Q: An arginine on a target helix forms a salt bridge with the starting binder. What are the two proteins?

A: The target is the type VI secretion system protein ImpM from Burkholderiaceae, possibly one domain of it, and the binder is a nanobody. Every structure here is modelled, and every effect on binding is predicted from those structures rather than measured.

Q: Here is the target: MNAREQIDAGFYGKVRTHGDFVGRGLSDAFVRRWDAWLQRGLLAARTRYPDDWLDRYLAMPVWRFSACASVADECACTGVLMPGIDAVGRYFPFAIARRIDGEPRGGASPWHDEACALALSTLAPSFSLKAFEARLAALSARPFGCVACDSGSAWWTERGAPHRHDGALDADLFLHLLDDAA

And the starting nanobody: EVKLVESGGGLVQPGGSLRLSCAASGGFSSITLDGWYRQTPGKQRDLVADILSTGSTNYGDSVKGRFTISRDNTKNTVYLQMNSLKPEDTAVYYCARLDLGTTKPLQGVKEYWGQGTQVTVSS

This is the structural model for those sequences.
């Protein structure tokens, strides 16, 4: 089995069954960068849209993404990002991600469709972290392709051309992810 | 509104087989996670098996290799084939559907449950 087939998908964010962040299978570097980016993004959204940032957050679709090496993690990675909420009603996005050996390639793939469905399942009243982790392990064993990025990241949904973002994950990117529904 | 109706439960001897059916009506989504859960008196519902609309399946540890979940999209029906049944498989079996076909994740995910069907494994 090659190294790409052994790289498990992990998760990080807030789910309805837990009062604090949940995560497994992602590097400490990924989690630090990702968390910091999203905290800055949420602050920017509240500042930019003081009267309706929550309506925009609630309308955010599940975004598929790819990120080049050194953007979110030392290695390139791919996954999905969706709006999340914890057991006490605090908002923070939920993500599934996996590392890529080399560069993102191969185009959009069914892997991301299943990852989106799995992320959405965390919102069910009957959500079980045990069942989720079992399905995530099965997803990790599947081959995938993803949209190429050059020196930053690429973000796509089921519609439209991918949005390409140069450089580091920043507040402007997060605002774009909220605004694309408009 | 989606309605789920289970059938196929009953009494069977150890080692026997049953096939449960869960027929869904009242709505369609292109993306669902359908499953079977079971519950004995005084315990929480446990996942038996589930299947994504993409065909991907997942099983509880105690039923792997004995139970098979499948779906027939033309009949909008999910099946649970239960083989090599044991007394500890005795429970009320519920089907559930999670509708994941939404553009608004936090507002759009819906969960539906059937009324349950009794499975009893006894000599």
């Amino acid at each position: 089995m090659n190294a790409r087939e052994q790289i498990d998908a992990g998760f990080y964010g807030k789910v309805r069954t837990h009062g604090d962040f949940v995560g497994r299978g992602l590097s400490d570097a990924f989690v630090r960068r990702w968390d910091a980016w999203l905290q800055r993004g949420l602050l920017a959204a509240r500042t930019r849209y003081p009267d309706d940032w929550l309506d925009r957050y609630l309308a955010m679709p599940v975004w598929r993404f790819s990120a080049c090496a050194s953007v979110a993690d030392e290695c390139a990675c791919t996954g999905v990002l969706m709006p999340g909420i914890d057991a006490v009603g605090r908002y923070f996005p939920f993500a599934i991600a996996r590392r890529i050996d080399g560069e993102p390639r191969g185009g959009a793939s069914p892997w991301h469709d299943e990852a989106c469905a799995l992320a959405l399942s965390t919102l069910a009243p009957s959500f079980s972290l045990k069942a989720f982790e079992a399905r995530l392990a099965a997803l990790s064993a599947r081959p995938f392709g993803c949209v190429a990025c050059d020196s930053g990241s690429a973000w796509w949904t089921e519609r439209g051309a991918p949005h390409r973002h140069d450089g580091a994950l920043d507040a402007d990117l997060f605002l774009h992810l909220l605004d694309d529904a408009a | 509104e989606v309605k789920l109706v289970e059938s196929g439960g009953g009494l069977v001897q150890p080692g026997g087989s049953l096939r449960l059916s869960c027929a869904a009506s009242g709505g369609f989504s292109s993306i669902t996670l359908d499953g079977w859960y079971r519950q004995t008196p005084g315990k929480q519902r446990d996942l038996v098996a589930d299947i994504l609309s993409t065909g991907s399946t997942n099983y509880g540890d105690s039923v792997k290799g004995r139970f098979t979940i499948s779906r027939d999209n033309t009949k909008n029906t999910v099946y649970l084939q239960m083989n090599s049944l044991k007394p500890e498989d005795t429970a009320v079996y519920y089907c559930a559907r999670l509708d994941l076909g939404t553009t608004k994740p936090l507002q759009g995910v819906k969960e539906y449950w059937g009324q349950g069907t009794q499975v009893t494994v006894s000599s």

Numbering each chain sequentially, without an antibody scheme, how do they meet?

A: The binder's CDR2 loop faces that arginine, Arg135, and nearby Glu114. CDR3 covers a largely hydrophobic target surface including Leu58, Pro83, Leu120 and Leu123. Each trial changes the baseline, the best binder so far.

Q: What comes of aspartate in place of Leu52 in CDR2, with isoleucine in place of Val109 in CDR3?

A: Predicted affinity is lower. Leu52 rests against the target's Glu114 and Arg135; aspartate makes a salt bridge to Arg135 but leaves Glu114, whose like charge may offset the gain. Isoleucine keeps valine's target partners, Leu120 and Leu123. Neither change is kept.

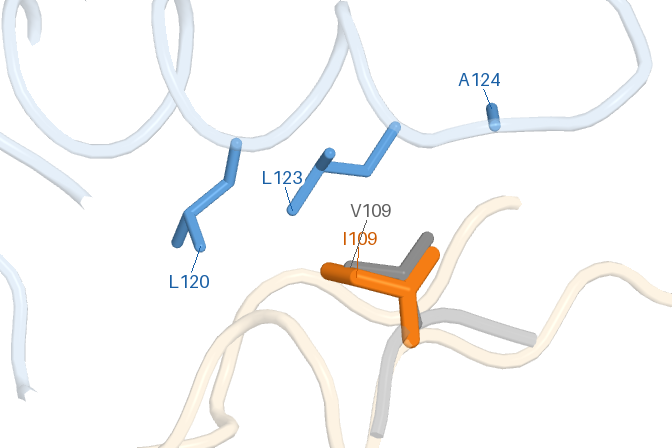
Isoleucine (orange) in place of Val109 (gray), with target Leu120, Leu123 and Ala124 in blue. In every panel, a dashed line is a polar contact in that particular model; some don't hold up in repeat predictions, and the text doesn't count them.

Q: And lysine in place of Ser56 in CDR2, with aspartate in place of Leu106 in CDR3?

A: That scores far below the baseline. Ser56 hydrogen-bonds to target Glu114 and Arg135, while Leu106 nestles among target Tyr57, Leu58, Pro83, Ile85, Tyr91 and Leu123. The variant cannot be placed reliably, so its contacts are unknown. Burying a charge in that pocket is plausibly costly, as is putting lysine beside arginine.

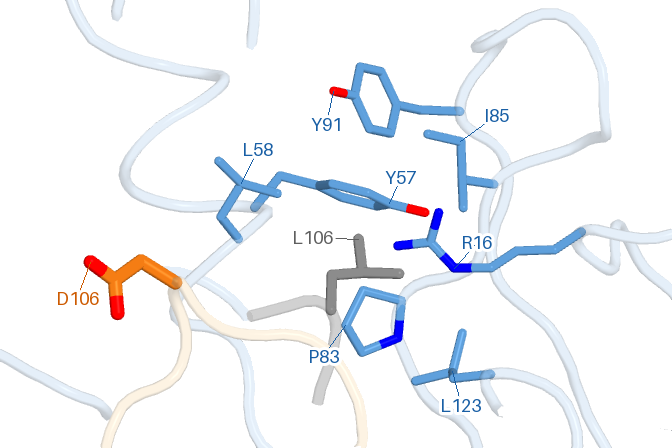
Aspartate in place of Leu106, overlaid on the baseline's pose, with target Tyr57, Leu58, Pro83 and Tyr91.

Q: What about proline in place of Leu98 and phenylalanine in place of Leu106, both in CDR3?

A: Predicted binding is reduced. Proline gives up leucine's contacts with target Ser121 and Ala124. Phenylalanine stays in the pocket, gaining target Gly84 but losing Tyr57 and Tyr91. The ring may fit less well, though either change could be responsible.

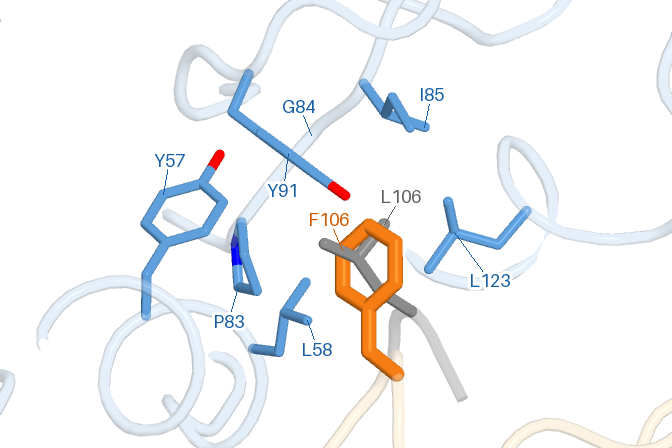
Phenylalanine in place of Leu106, with target Leu58, Pro83, Gly84 and Ile85.

Q: How does valine in place of Pro105, in CDR3, fare?

A: It scores below the baseline. Valine retains proline's contacts with target Pro61, Pro83 and Leu120, adding Val62 and a backbone hydrogen bond to Met60. However, some CDR2 contacts with target Glu114 and Arg135 disappear. Proline's rigid ring may help hold the loop in shape.

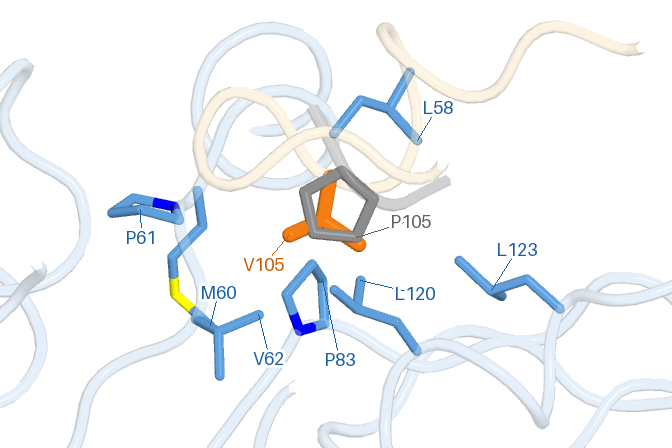
Valine in place of Pro105, with target Met60, Pro61, Val62 and Pro83.

Q: What of isoleucine in place of Leu33 in CDR1, with glutamate in place of Asp50 in CDR2?

A: Predicted binding is essentially unchanged. The longer acid preserves the salt bridge to target Arg135, and isoleucine leans on that arginine where leucine only grazes it. Other CDR2 contacts with it are lost, perhaps cancelling any benefit. The baseline stays.

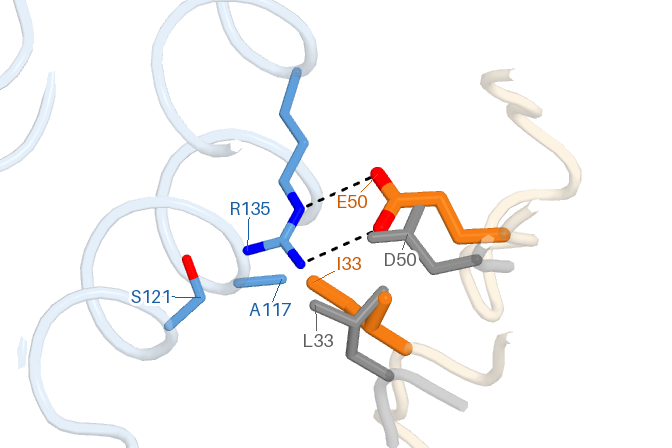
Glutamate in place of Asp50 and isoleucine in place of Leu33, with target Ser121 and Arg135.

Q: And threonine in place of Asp50, with asparagine in place of Thr54, also in CDR2?

A: Predicted affinity is much lower. The salt bridge to target Arg135 becomes a hydrogen bond from a neutral side chain, while either residue at binder position 54 only brushes target Glu114. The lost charge pairing is the likelier cause, though it is not isolated.

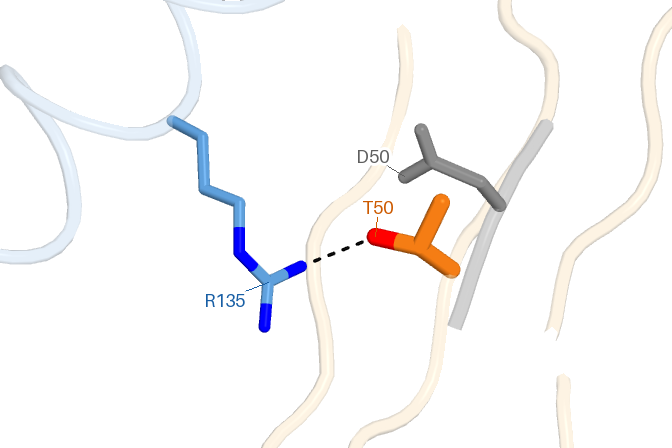
Threonine in place of Asp50, with target Arg135.

Q: What happens with asparagine in place of Ser56 and valine in place of Pro105?

A: The pair scores below the baseline. Asparagine still hydrogen-bonds to target Arg135 but lacks serine's bond to Glu114. Valine again adds target Met60 and Val62. Since valine alone reduces predicted binding, asparagine's own effect is unclear.

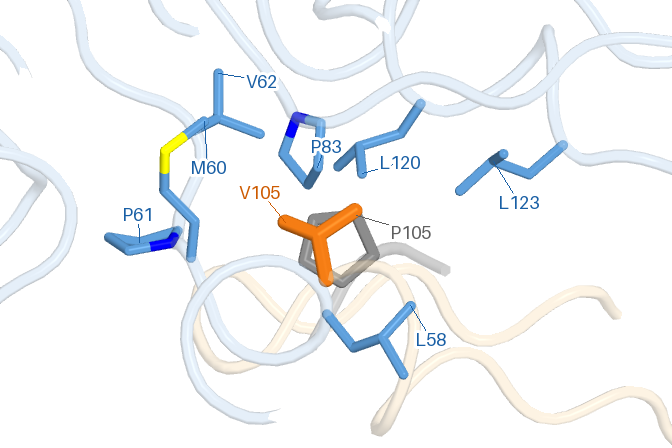
Valine in place of Pro105, with target Met60, Val62 and Leu120.

Q: What does leucine in place of Glu111, in CDR3, do?

A: It leaves predicted binding about the same. Glutamate's hydrogen bonds to target Ser126 vanish, and its contact with Pro125 dwindles. The binder's framework Tyr37 picks up a bond to Ser126, which may compensate. The change is not carried forward.

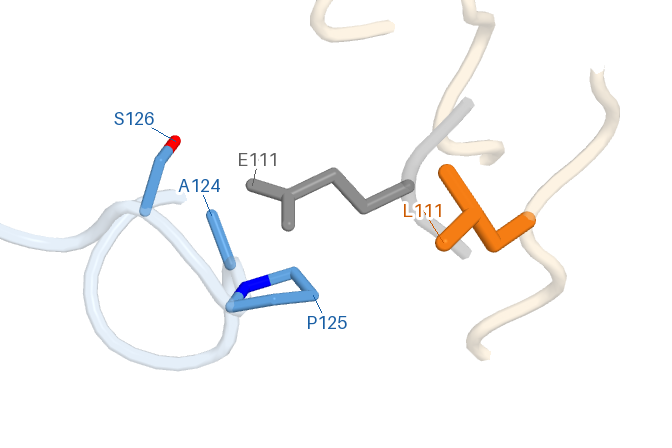
Leucine in place of Glu111, with target Ala124, Pro125 and Ser126.

Q: How about valine in place of Thr57 in CDR2, with glutamate in place of Val109?

A: Predicted binding is reduced. Binder position 57 hardly meets target Arg135 either way. Glutamate trades Val109's contacts with target Leu120 and Leu123 for a salt bridge to Arg16, suggesting that hydrophobic packing is worth more here.

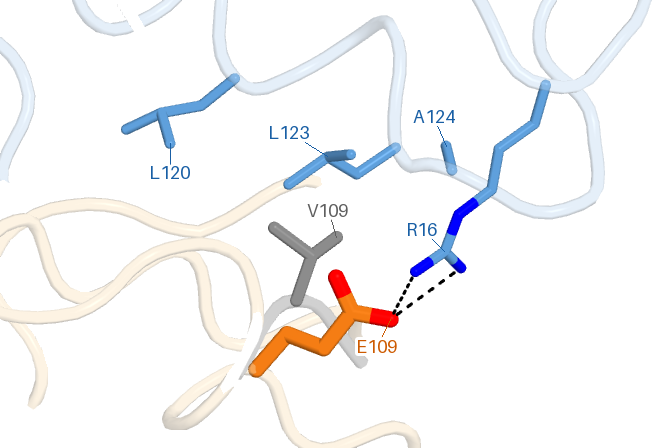
Glutamate in place of Val109, with target Arg16, Leu120 and Leu123.

Q: And threonine in place of Asp50, with phenylalanine in place of Leu98?

A: Predicted affinity is lower. Threonine again replaces the salt bridge to target Arg135 with a hydrogen bond. Phenylalanine keeps target Ala124 but shifts from Ser121 to Pro125, and the binder's Glu111 loses its bonds to target Ser126. Both changes may contribute.

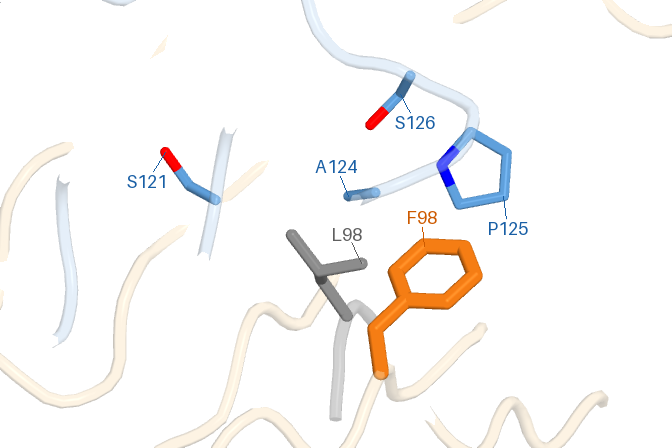
Phenylalanine in place of Leu98, with target Ser121, Ala124 and Pro125.

Q: What follows from glutamine in place of Leu52, with valine in place of Pro105?

A: This scores far below the baseline. Leu52 lies against target Glu114 and Arg135, and Pro105 against target Pro61, Pro83 and Leu120, but the variant has no dependable binding arrangement to compare. The drop exceeds that for valine alone, hinting that polar glutamine adds a cost.

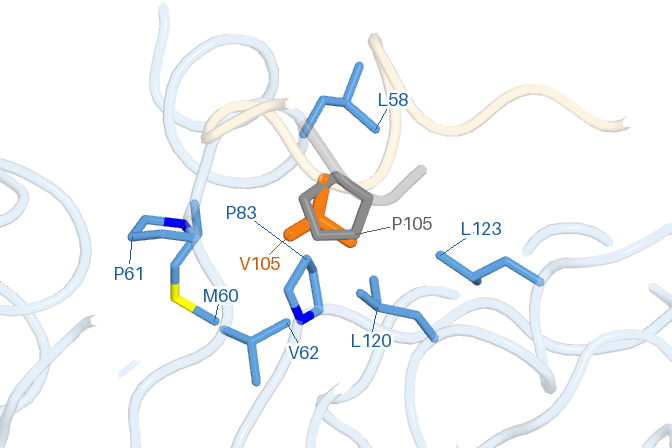
Valine in place of Pro105, with target Pro61, Pro83 and Leu120.

Q: What about leucine in place of Lys104, in CDR3?

A: Predicted binding is reduced. Both side chains touch target Ala59, and the binder's Ser56 gains a hydrogen bond to target Arg142. The contacts do not explain this result.

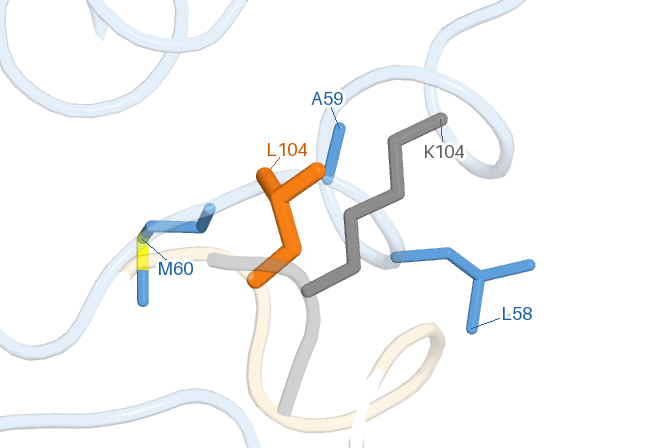
Leucine in place of Lys104, with target Leu58, Ala59 and Met60.

Q: And glutamine in place of Ser56, with leucine in place of Glu111?

A: They score below the baseline, which is still the starting design. Glutamine touches target Arg135 without serine's hydrogen bonds to it and Glu114. Leucine keeps target Pro125 but loses Ser126. As that leucine alone is roughly neutral, glutamine's missing bonds are the likelier explanation.

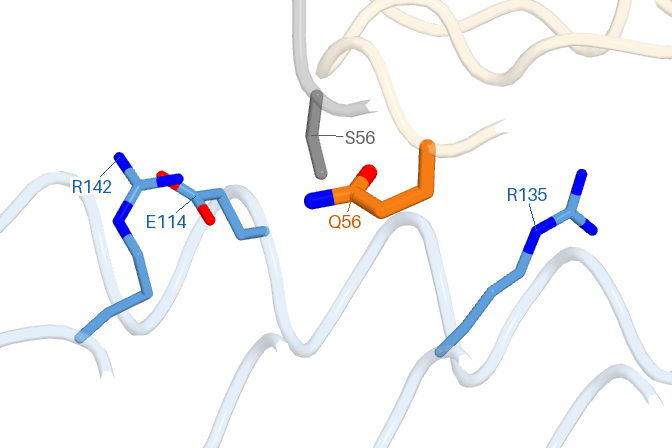
Glutamine in place of Ser56, with target Glu114, Arg135 and Arg142.

Q: How does valine in place of Leu98 fare?

A: Predicted affinity is higher, and this becomes the baseline. Valine keeps target Ala124 and drops Ser121, while the binder's Asn58 leaves target Arg135. The contacts do not account for the gain; a compact, branched side chain may let CDR3 settle better.

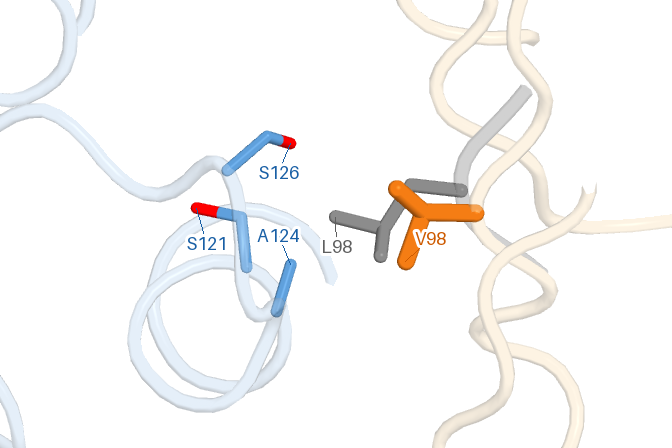
Valine in place of Leu98, with target Ser121, Ala124 and Ser126.

Q: What of serine in place of Thr103 and leucine in place of Gln107, both in CDR3?

A: Predicted binding is improved, and both join the baseline. Serine, like threonine, only skims target Ala59, Met60 and Pro61. Leucine takes over glutamine's contact with target Leu58, plausibly a better hydrophobic match, but the trial cannot divide the credit.

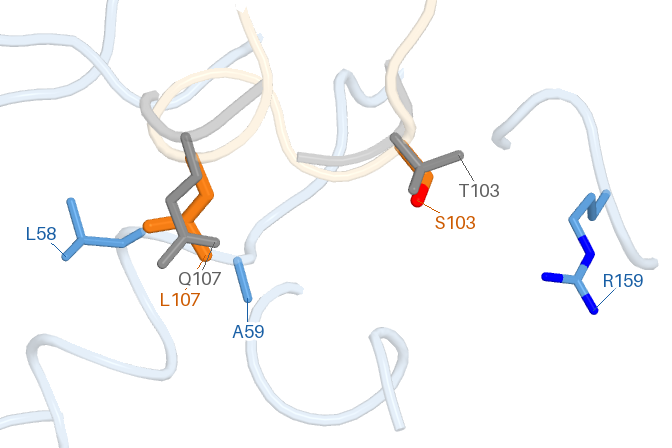
Serine in place of Thr103 and leucine in place of Gln107, with target Leu58 and Ala59.

Q: What comes of arginine in place of Leu33, with phenylalanine in place of Leu100 in CDR3?

A: Predicted affinity is much lower, so neither is kept. Arginine hydrogen-bonds to target Ser126, where leucine lightly touches Ala124, Ser126 and Arg135. Phenylalanine keeps target Leu120 and Ser121 and adds Ala124, while the binder's Leu52 loses target Leu118. A bulky positive residue near Arg135 may be unwelcome.

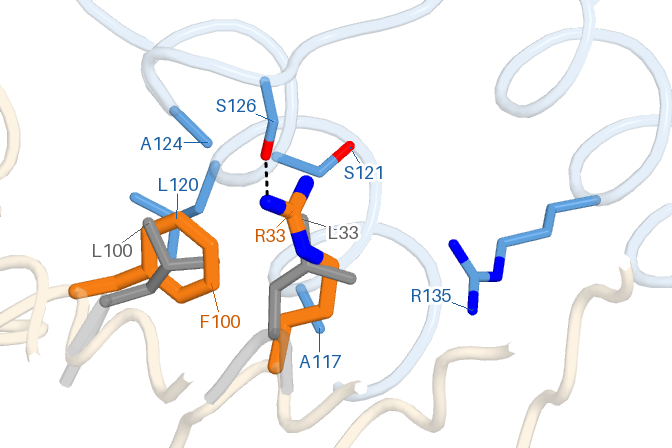
Phenylalanine in place of Leu100 and arginine in place of Leu33, with target Leu120, Ser126 and Arg135.

Q: And phenylalanine in place of Leu100, with leucine in place of Thr102, also in CDR3?

A: This scores above the baseline and replaces it. Phenylalanine extends from target Leu120 and Ser121 to Leu123 and Ala124. Thr102 has no lasting contact, whereas leucine lies against target Val62, Cys116, Leu120 and Glu158 and forms a backbone hydrogen bond with Val62. The binder's Pro105 also reaches Val62. Broader hydrophobic coverage probably helps, though neither change is tested alone.

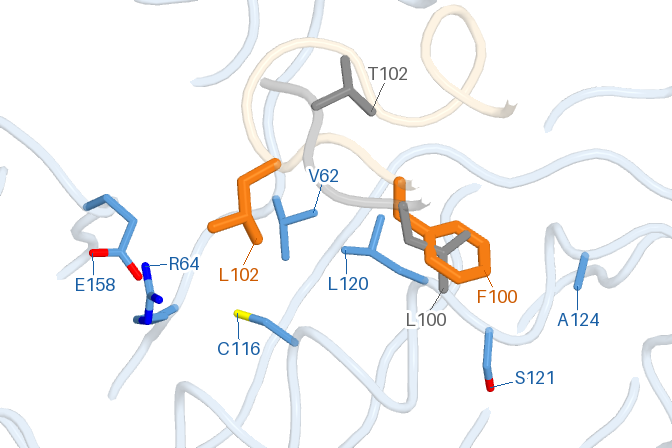
Phenylalanine in place of Leu100 and leucine in place of Thr102, with target Val62, Cys116 and Leu120.

Q: Which design is best overall?

A: The one carrying Val98, Phe100, Leu102, Ser103 and Leu107. It scores far above the start, and its interface is predicted with confidence.

Its sequence is: EVKLVESGGGLVQPGGSLRLSCAASGGFSSITLDGWYRQTPGKQRDLVADILSTGSTNYGDSVKGRFTISRDNTKNTVYLQMNSLKPEDTAVYYCARVDFGLSKPLLGVKEYWGQGTQVTVSS

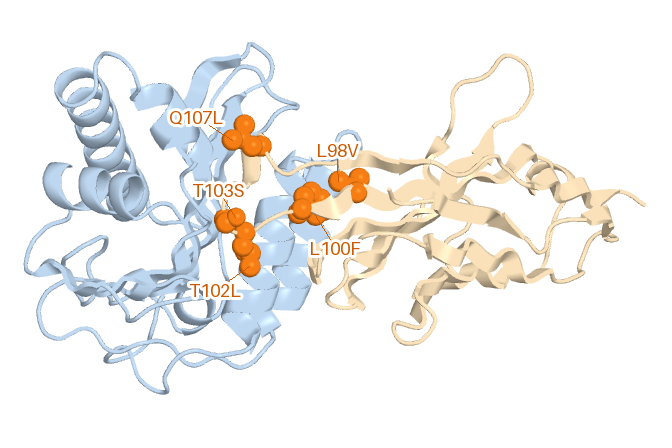
The final complex, with the target pale blue, the binder pale orange and changed side chains as orange spheres.

Q: What does this target want from a binder?

A: The predictions favor a largely hydrophobic CDR3: Leu106 in the pocket by target Tyr57 and Tyr91, rigid Pro105 beside it, compact Val98 at target Ala124, and nonpolar Val109 at target Leu123. The binder's Phe100, Leu102 and Leu107 suit the same surface, although each is supported only as part of a pair.

Around target Arg135, they favor an acid at binder position 50, leucine at 52 and a small hydrogen-bonding serine at 56. The hydrogen bonds of the binder's Glu111 appear dispensable.

The clearest changes to avoid are valine in place of Pro105 and leucine in place of Lys104. Paired trials also argue against acids at binder positions 106 and 109, arginine at 33, polar residues at 52 and losing the charge at 50. An extra contact or salt bridge does not by itself mean higher predicted affinity.